Nanobody replacements at the surface of a Nocardioides ANTAR domain protein

The binder covers a patch of helix and neighboring loops on an ANTAR domain-containing protein from an unclassified Nocardioides, a surface that mixes charged side chains with nonpolar ones. All structures and outcomes here are computed predictions, untested by experiment.

Target sequence, possibly one domain of the protein: MTTQQRSTTVAPGGSAAVLADLAHAQQRIAQLTEALDTRGVIGRAQGIIMERYEVDEGQALEVLKRVSSQSDIPLRDIAAHLVETRRLPK

Starting nanobody, with 118 residues: QVQLVEYGGGSVQAGGYLRLSCVASGSISDIEAIGWYRQAPGKERELVASIIVAGVLKYADSVKGRFTISRDNAKNTVYLQMNSLKPEDTAVYYCAAKTSNNFGTDYWGQGTQVTVSS

The two are predicted to dock like this:
Amino acid sequence: MTTQQRSTTVAPGGSAAVLADLAHAQQRIAQLTEALDTRGVIGRAQGIIMERYEVDEGQALEVLKRVSSQSDIPLRDIAAHLVETRRLPK
Amino acid sequence: QVQLVEYGGGSVQAGGYLRLSCVASGSISDIEAIGWYRQAPGKERELVASIIVAGVLKYADSVKGRFTISRDNAKNTVYLQMNSLKPEDTAVYYCAAKTSNNFGTDYWGQGTQVTVSS
Repeated sequence: MTTQQRSTTVAPGGSAAVLADLAHAQQRIAQLTEALDTRGVIGRAQGIIMERYEVDEGQALEVLKRVSSQSDIPLRDIAAHLVETRRLPK
Repeated sequence: QVQLVEYGGGSVQAGGYLRLSCVASGSISDIEAIGWYRQAPGKERELVASIIVAGVLKYADSVKGRFTISRDNAKNTVYLQMNSLKPEDTAVYYCAAKTSNNFGTDYWGQGTQVTVSS
């Protein structure tokens, strides 16, 4: 269909280096976006705890951290579960 | 379906101490927060101290360093140790609990009078 003589092992330079830089930048953007989403879900979970137990945001975060530690479940997953189901694991 | 009974109220001189007890019975496995509130004449009921989910402790600023809340799970009892009492601490003290049903039911004891005289 097209030229098959060129190897995919061509050394990086010019266009190949630019494409590699773009891929790294895209990966970094995805990582930062995931981190922002995680902070958002934790903030929503803190809000539920603050309202339910009449505590400030620092104490609400402490609750989430302790539940995470006691259950051996990542903090993000505890928060997401609380936002979705309104329940904390016991 | 939770019953709360307070013990330990009374009269004491300023600078003294009292220990309140709250014994919980009924569907106590559902309790997610339990603690003490107080209401002085002419004032709104306010939180004093509570133990909430995961064992996190909350205190009103006015009692920090003087009051200690604790729990004996074997006896289903919550204590409020009140030290360095002031006339401003005079109030009816209520035990209160919140269960696992969200925004649902708060349970209250009948209250116990604490009077601190100058």

Numbering is sequential along each chain and follows no antibody scheme. At the start, the binder's CDR1 meets target Tyr53, CDR2 lies along the target from Tyr53 to Arg66, and CDR3 reaches target Arg52. Every replacement is in the binder, and each trial is built on and compared with the current lead, initially the starting design.

Trial 1 changes Ala33 to Gly, Leu57 to Phe and Asn102 to Pro, and predicted affinity is lower. Ala33 had rested on target Tyr53, the backbone of Leu57 had bonded to target Gln59, and Asn102 had grazed target Arg52. The variant has no reliable modelled placement, so the cause is unresolved, and the starting design stays.

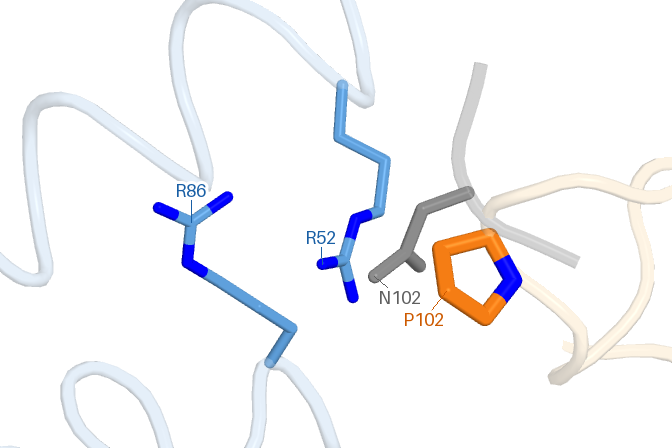
Asn102 to Pro near target Arg52 and Arg86, with the old side chain gray, the new one orange and target residues blue. In every panel, a dashed line is a polar contact in that particular model; the text counts only contacts that most of the models share.

Trial 2 makes Ala54 to Gly, Lys58 to Asn and Phe103 to Pro, and predicted affinity increases. Gly54 gives up side-chain contact with target Arg66, but its backbone now hydrogen bonds to both Arg66 and Gln70, perhaps because glycine allows a closer approach. Asn58 keeps the bond to the target's Glu54 backbone and adds one to Gln59. Pro103 has no steady partner, where Phe had only brushed the target. The set becomes the current lead, with no single replacement isolated.

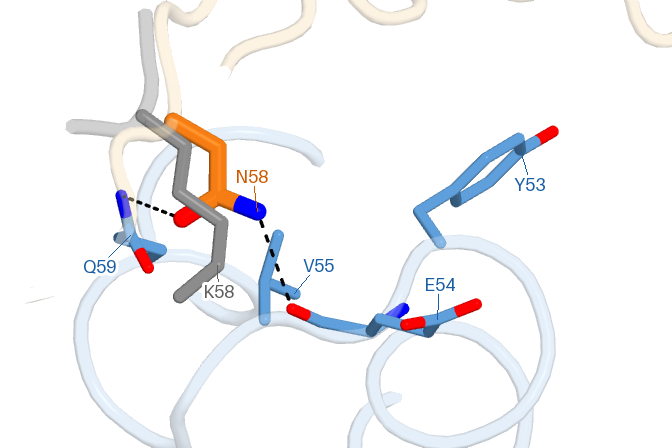
Lys58 to Asn beside target Tyr53, Glu54, Val55 and Gln59.

In trial 3, Leu57 to Lys is predicted to be tolerated, with no clear change. This CDR2 residue bonds to target Gln59 through its backbone, which lysine supplies equally well. Leu57 is retained.

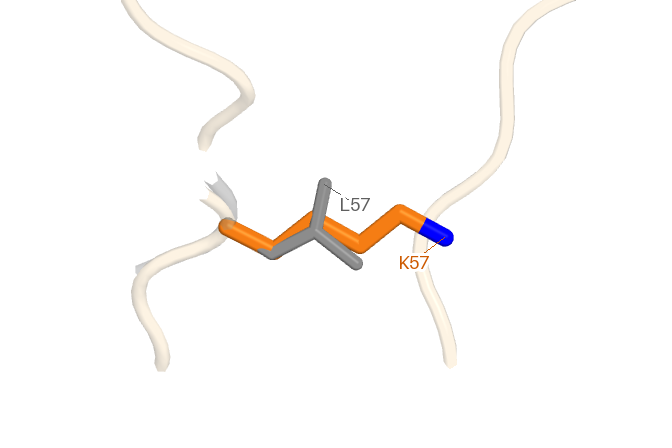
Leu57 to Lys, with no target residue close enough to be drawn.

Trial 4 combines Asp30 to Ser, Val56 to Ile, Asn58 to Lys and Pro103 to Phe, and it underperforms in silico. Ser30 loses a salt bridge to target Lys90. Lys58 bonds to the target's Tyr53 and Glu54 backbone but lets go of Gln59, as does the binder's Leu57. Ile56 covers the same residues as valine, and position 103 stays unengaged. The lost polar contacts may explain the decline, and the set is dropped.

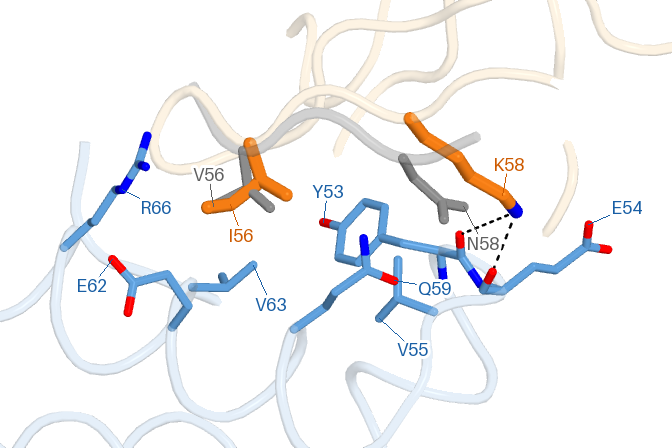
Val56 to Ile and Asn58 to Lys against the target from Tyr53 to Arg66.

With Ile52 to Val alone in trial 5, predicted affinity is higher. Isoleucine touched target Tyr53 and Val63, while valine here touches only Tyr53. The contacts do not explain the gain, though a smaller side chain may let CDR2 settle more comfortably. Val52 enters the current lead.

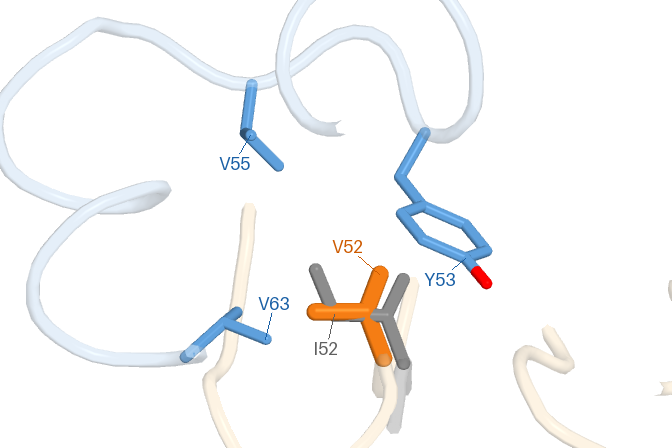
Ile52 to Val near target Tyr53, Val55 and Val63.

Trial 6 takes Val52 to Leu, which is computed to be strongly unfavorable. Leucine reaches target Val63 as well as Tyr53, and the binder's Glu32 gains a salt bridge to target Arg52, but the binder's Val53 comes off target Tyr53. With valine ahead of both larger side chains, space here appears limited. Val52 stays.

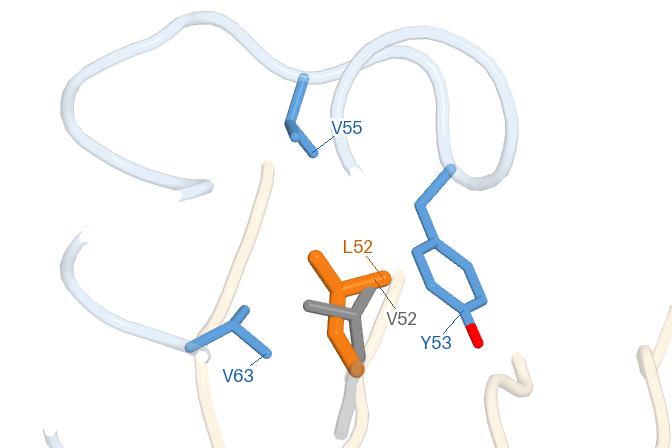
Val52 to Leu among target Tyr53, Val55 and Val63.

Trial 7 changes Asn58 to Asp, and predicted affinity decreases. Contacts with target Val55 and Gln59 survive, but the hydrogen bond to the target's Glu54 backbone disappears. Aspartate has nearly the same shape without the amide's hydrogen bond donor, which probably accounts for the loss. Asn58 is kept.

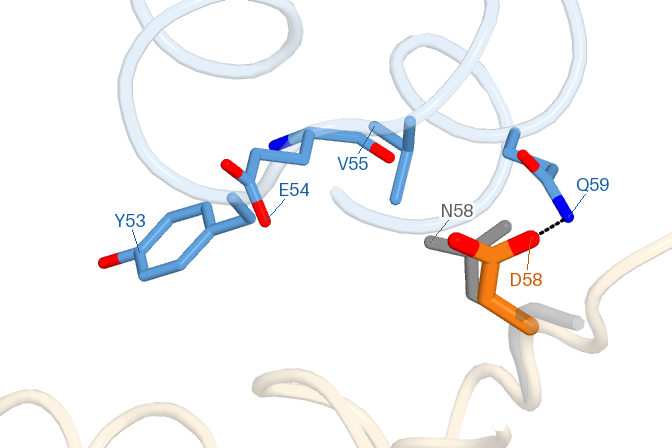
Asn58 to Asp beside target Glu54, Val55 and Gln59.

In trial 8, Gly104 to Asp is predicted to be advantageous. Glycine offered the target no lasting contact, whereas aspartate forms a salt bridge from CDR3 to target Arg52. That attraction seems to outweigh the like charge of nearby target Glu51. Asp104 joins the current lead.

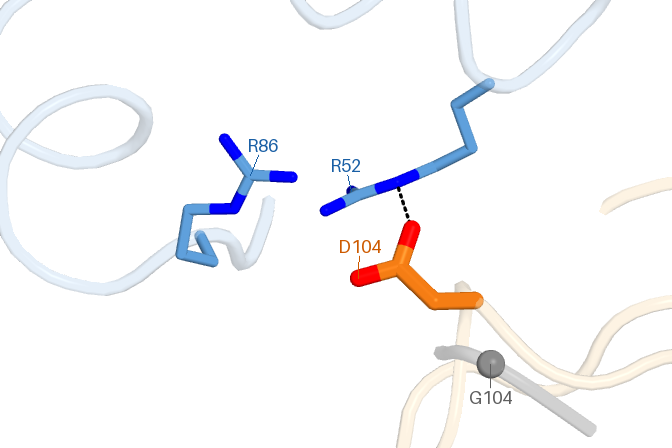
Gly104 to Asp near target Arg52 and Arg86.

Trial 9 brings Glu32 to Asn, Ala33 to Met, Asn101 to Thr and Asp106 to Phe, and it outperforms the current lead in silico. Asn32 gives up a hydrogen bond to target Tyr53, while Met33 lays a longer nonpolar side chain against that residue. Thr101 preserves a backbone bond to target Arg87, and position 106 remains disengaged. The binder's Val53 shifts from target Tyr53 and Leu88 to Val67, and its Lys98 trades packing against target Arg52 for a bond to that residue's backbone. The gain may come from this rearrangement, and all four are carried forward.

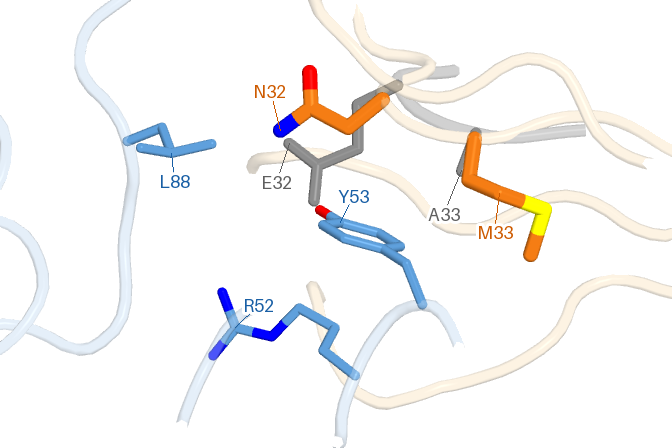
Glu32 to Asn and Ala33 to Met near target Arg52, Tyr53 and Leu88.

Trial 10 applies Asp30 to Ser, Asn32 to Glu, Met33 to Ala and Asp104 to Gly, and predicted affinity is much lower. Glu32 recovers its bond to target Tyr53, and the binder's Val53 returns to its earlier partners. However, the salt bridge to target Arg52 and the Thr101 bond to target Arg87 both vanish, as does a faint contact with target Lys90. The weakened CDR3 attachment is a plausible contributor, and the set is discarded.

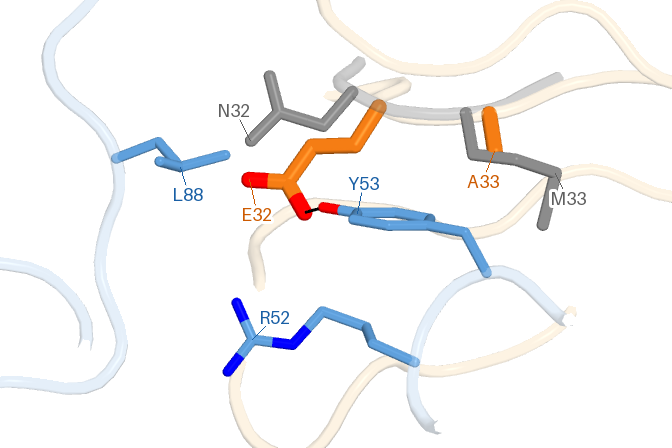
Asn32 to Glu and Met33 to Ala around target Arg52, Tyr53 and Leu88.

Asn32 to Tyr, in trial 11, leaves predicted affinity about the same. Asparagine only skimmed target Tyr53 and Leu88, while tyrosine leans on Leu88 and bonds to the target backbone at Pro89 and Lys90. These added contacts at the end of the chain bring no evident benefit, so Asn32 remains.

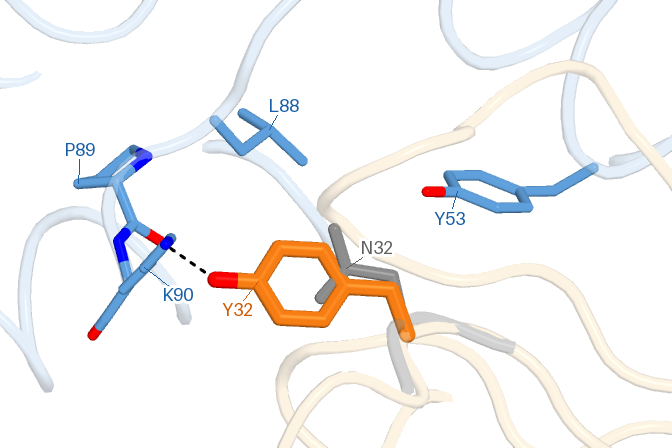
Asn32 to Tyr near target Tyr53, Leu88, Pro89 and Lys90.

Trial 12 makes Asp30 to Trp, Gly55 to Gln and Pro103 to Glu, a combination predicted to be severely damaging. Trp30 still just brushes target Lys90, and Gln55 keeps the backbone bond to target Arg66. In the current lead Pro103 rests against target Arg52, a contact glutamate fails to replace despite its complementary charge. Asn32 gains a bond to target Tyr53, but the binder's Gly54, Leu47 and Lys98 lose target Gln70, Glu54 and Tyr53 respectively. The loosening looks widespread, and nothing is kept.

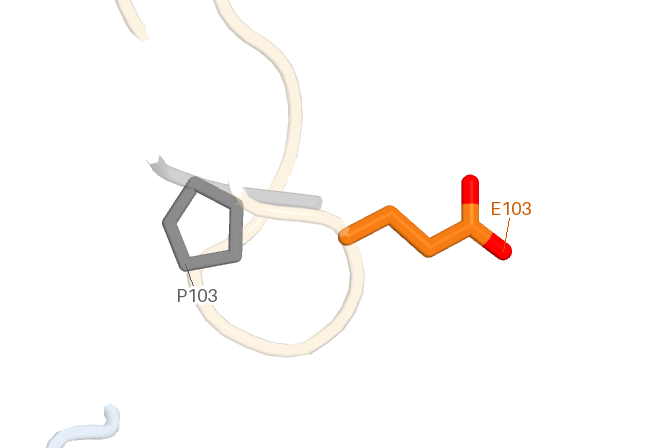
Pro103 to Glu, with the old binder laid onto the new pose and no target residue close enough to be drawn.

Trial 13 introduces Asp30 to Glu, Val56 to Thr, Leu57 to Tyr and Pro103 to Ser, and predicted affinity decreases sharply. Val56 spanned target Glu62, Val63 and Arg66, but threonine retains only Val63, suggesting that a hydroxyl substitutes poorly for a methyl here. Tyr57 and Ser103 keep their predecessors' contacts, while Glu30 has none that persists. The binder's Thr101 also releases target Arg87. Blame cannot be assigned singly, and the current lead stands.

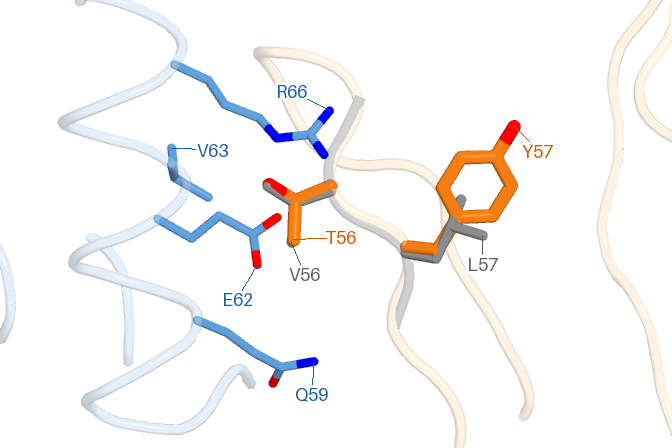
Val56 to Thr and Leu57 to Tyr along target Gln59, Glu62, Val63 and Arg66.

Trial 14 changes Leu57 to Val, Asn58 to Trp, Ser100 to Arg and Asp104 to Glu, and it underperforms badly in silico. No dependable complex emerges, so explanations are tentative. Tryptophan may crowd the spot where Asn58 met target Glu54 and Val55, and Arg100 puts positive charge where serine grazed target Arg87 and Lys90. The set is dropped.

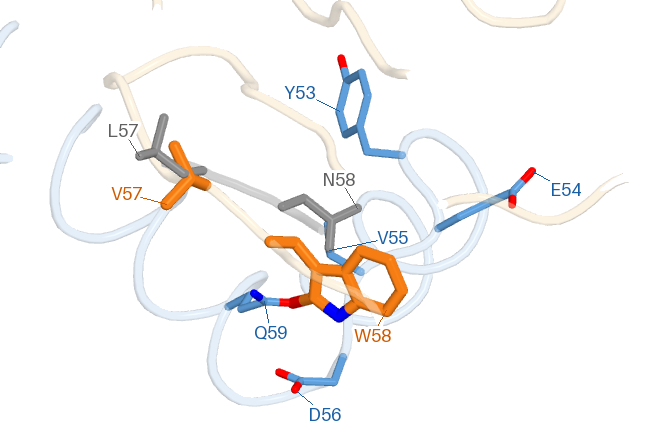
Asn58 to Trp and Leu57 to Val by target Tyr53, Glu54, Val55, Asp56 and Gln59.

Trial 15 makes Asp30 to Trp by itself, and it is computed to be roughly neutral. Only a marginal contact with target Lys90 is lost. This points to the replacements at 55 and 103, or to the combination, as the trouble in trial 12. Asp30 stays.

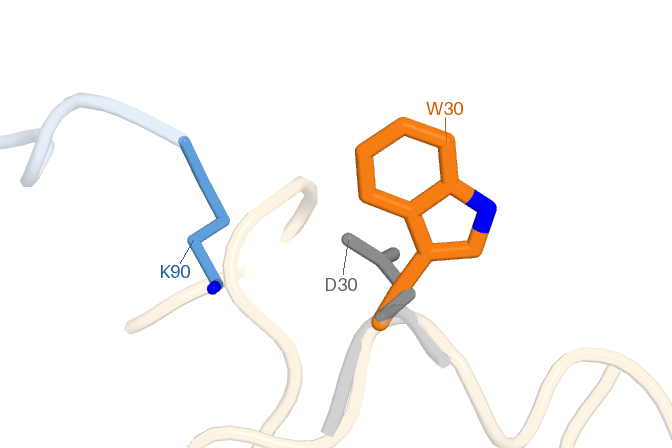
Asp30 to Trp near target Lys90.

Trial 16 combines Gly54 to Phe, Gly55 to Leu, Pro103 to Arg and Asp104 to Leu, and predicted affinity is far lower. The variant cannot be placed on the target with confidence. Bulk may obstruct the glycines' approach to target Arg66 and Gln70, while CDR3 loses its acidic partner for target Arg52 and gains a like charge. None is adopted.

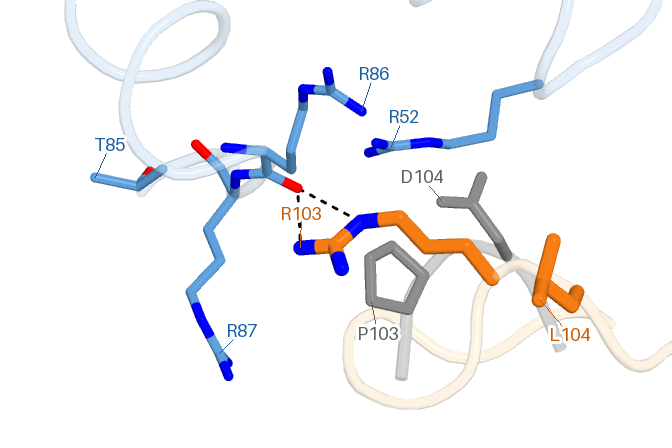
Pro103 to Arg and Asp104 to Leu near target Arg52, Thr85, Arg86 and Arg87.

In trial 17, Val53 to Met, Gly54 to His, Lys98 to Val and Ser100 to Asp are together computed to be unfavorable. Met53 contacts target Val63 and Leu88 in place of Val67. His54 lies against the target's Arg66, Val67 and Gln70 but forfeits the backbone bond to Gln70, and Val98 loses the bond to the target's Arg52 backbone. Asp100 gains a salt bridge to target Arg87, yet Thr101 loses its bond there and Asp104 its bridge to Arg52. The new contacts apparently fail to repay the old, and the current lead is unchanged.

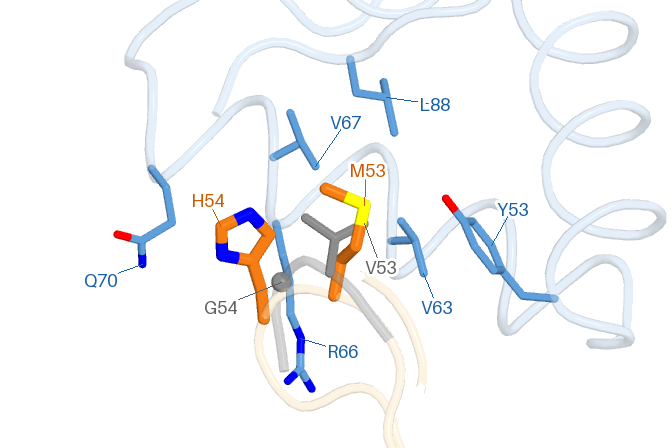
Gly54 to His and Val53 to Met among target Tyr53, Val63, Arg66, Val67, Gln70 and Leu88.

Trial 18 applies Gly54 to Ala, Val56 to Ile and Asn58 to Lys, and predicted affinity decreases greatly. Ala54 touches target Arg66 but loses the bond to Gln70, and the binder's Gly55 loses its bond to Arg66. Ile56 extends to target Gln59, while Lys58 no longer bonds to the target's Glu54 backbone. Larger side chains seem to disturb the hydrogen bonding along CDR2, and the set is dropped.

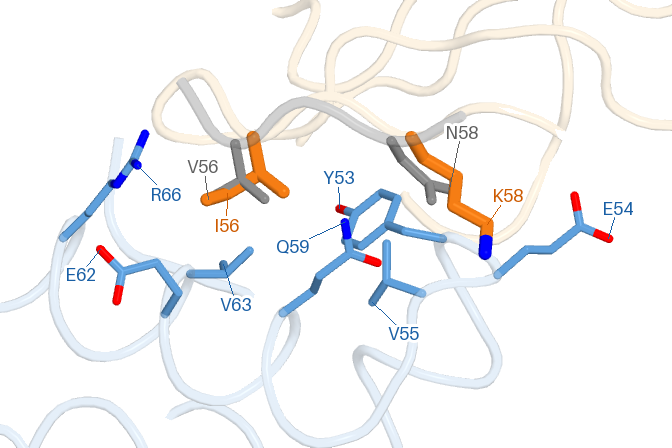
Val56 to Ile and Asn58 to Lys facing target Glu54, Val55, Gln59, Glu62, Val63 and Arg66.

The best design overall is the one from trial 9, with a confidently modelled interface and much higher predicted affinity than the start. Its new residues are Asn32, Met33, Val52, Gly54, Asn58, Thr101, Pro103, Asp104 and Phe106.

Final sequence: QVQLVEYGGGSVQAGGYLRLSCVASGSISDINMIGWYRQAPGKERELVASIVVGGVLNYADSVKGRFTISRDNAKNTVYLQMNSLKPEDTAVYYCAAKTSTNPDTFYWGQGTQVTVSS

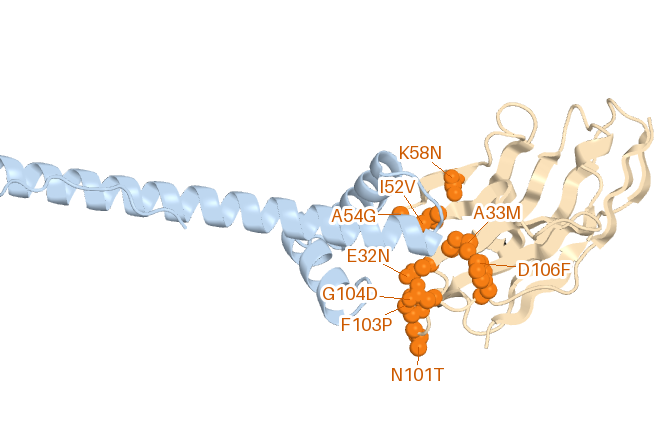
The final complex, with the target pale blue, the binder pale orange and side chains that differ from the start as orange spheres.

The predictions favor a compact CDR2 that bonds to the target largely through its backbone. Single replacements support valine at binder position 52, against target Tyr53 and Val63, and an asparagine amide at 58, donating to the target's Glu54 backbone. Combined replacements suggest keeping glycines at 54 and 55 for target Arg66 and Gln70, and valine at 56 across target Glu62, Val63 and Arg66.

In CDR3, the clearest predicted preference is aspartate at 104 to pair with target Arg52. The favored design also engages that arginine through Pro103 and Lys98, reaches target Arg87 through the Thr101 backbone, and covers target Tyr53 with Met33 of CDR1. Framework Tyr37 and Leu47 meet target Glu54, though neither is varied. Binder positions 30, 32 and 57 each accept a very different side chain without predicted gain. The predictions argue against leucine at 52, aspartate at 58 and, less directly, bulk at the CDR2 glycines or added contacts that displace existing hydrogen bonds.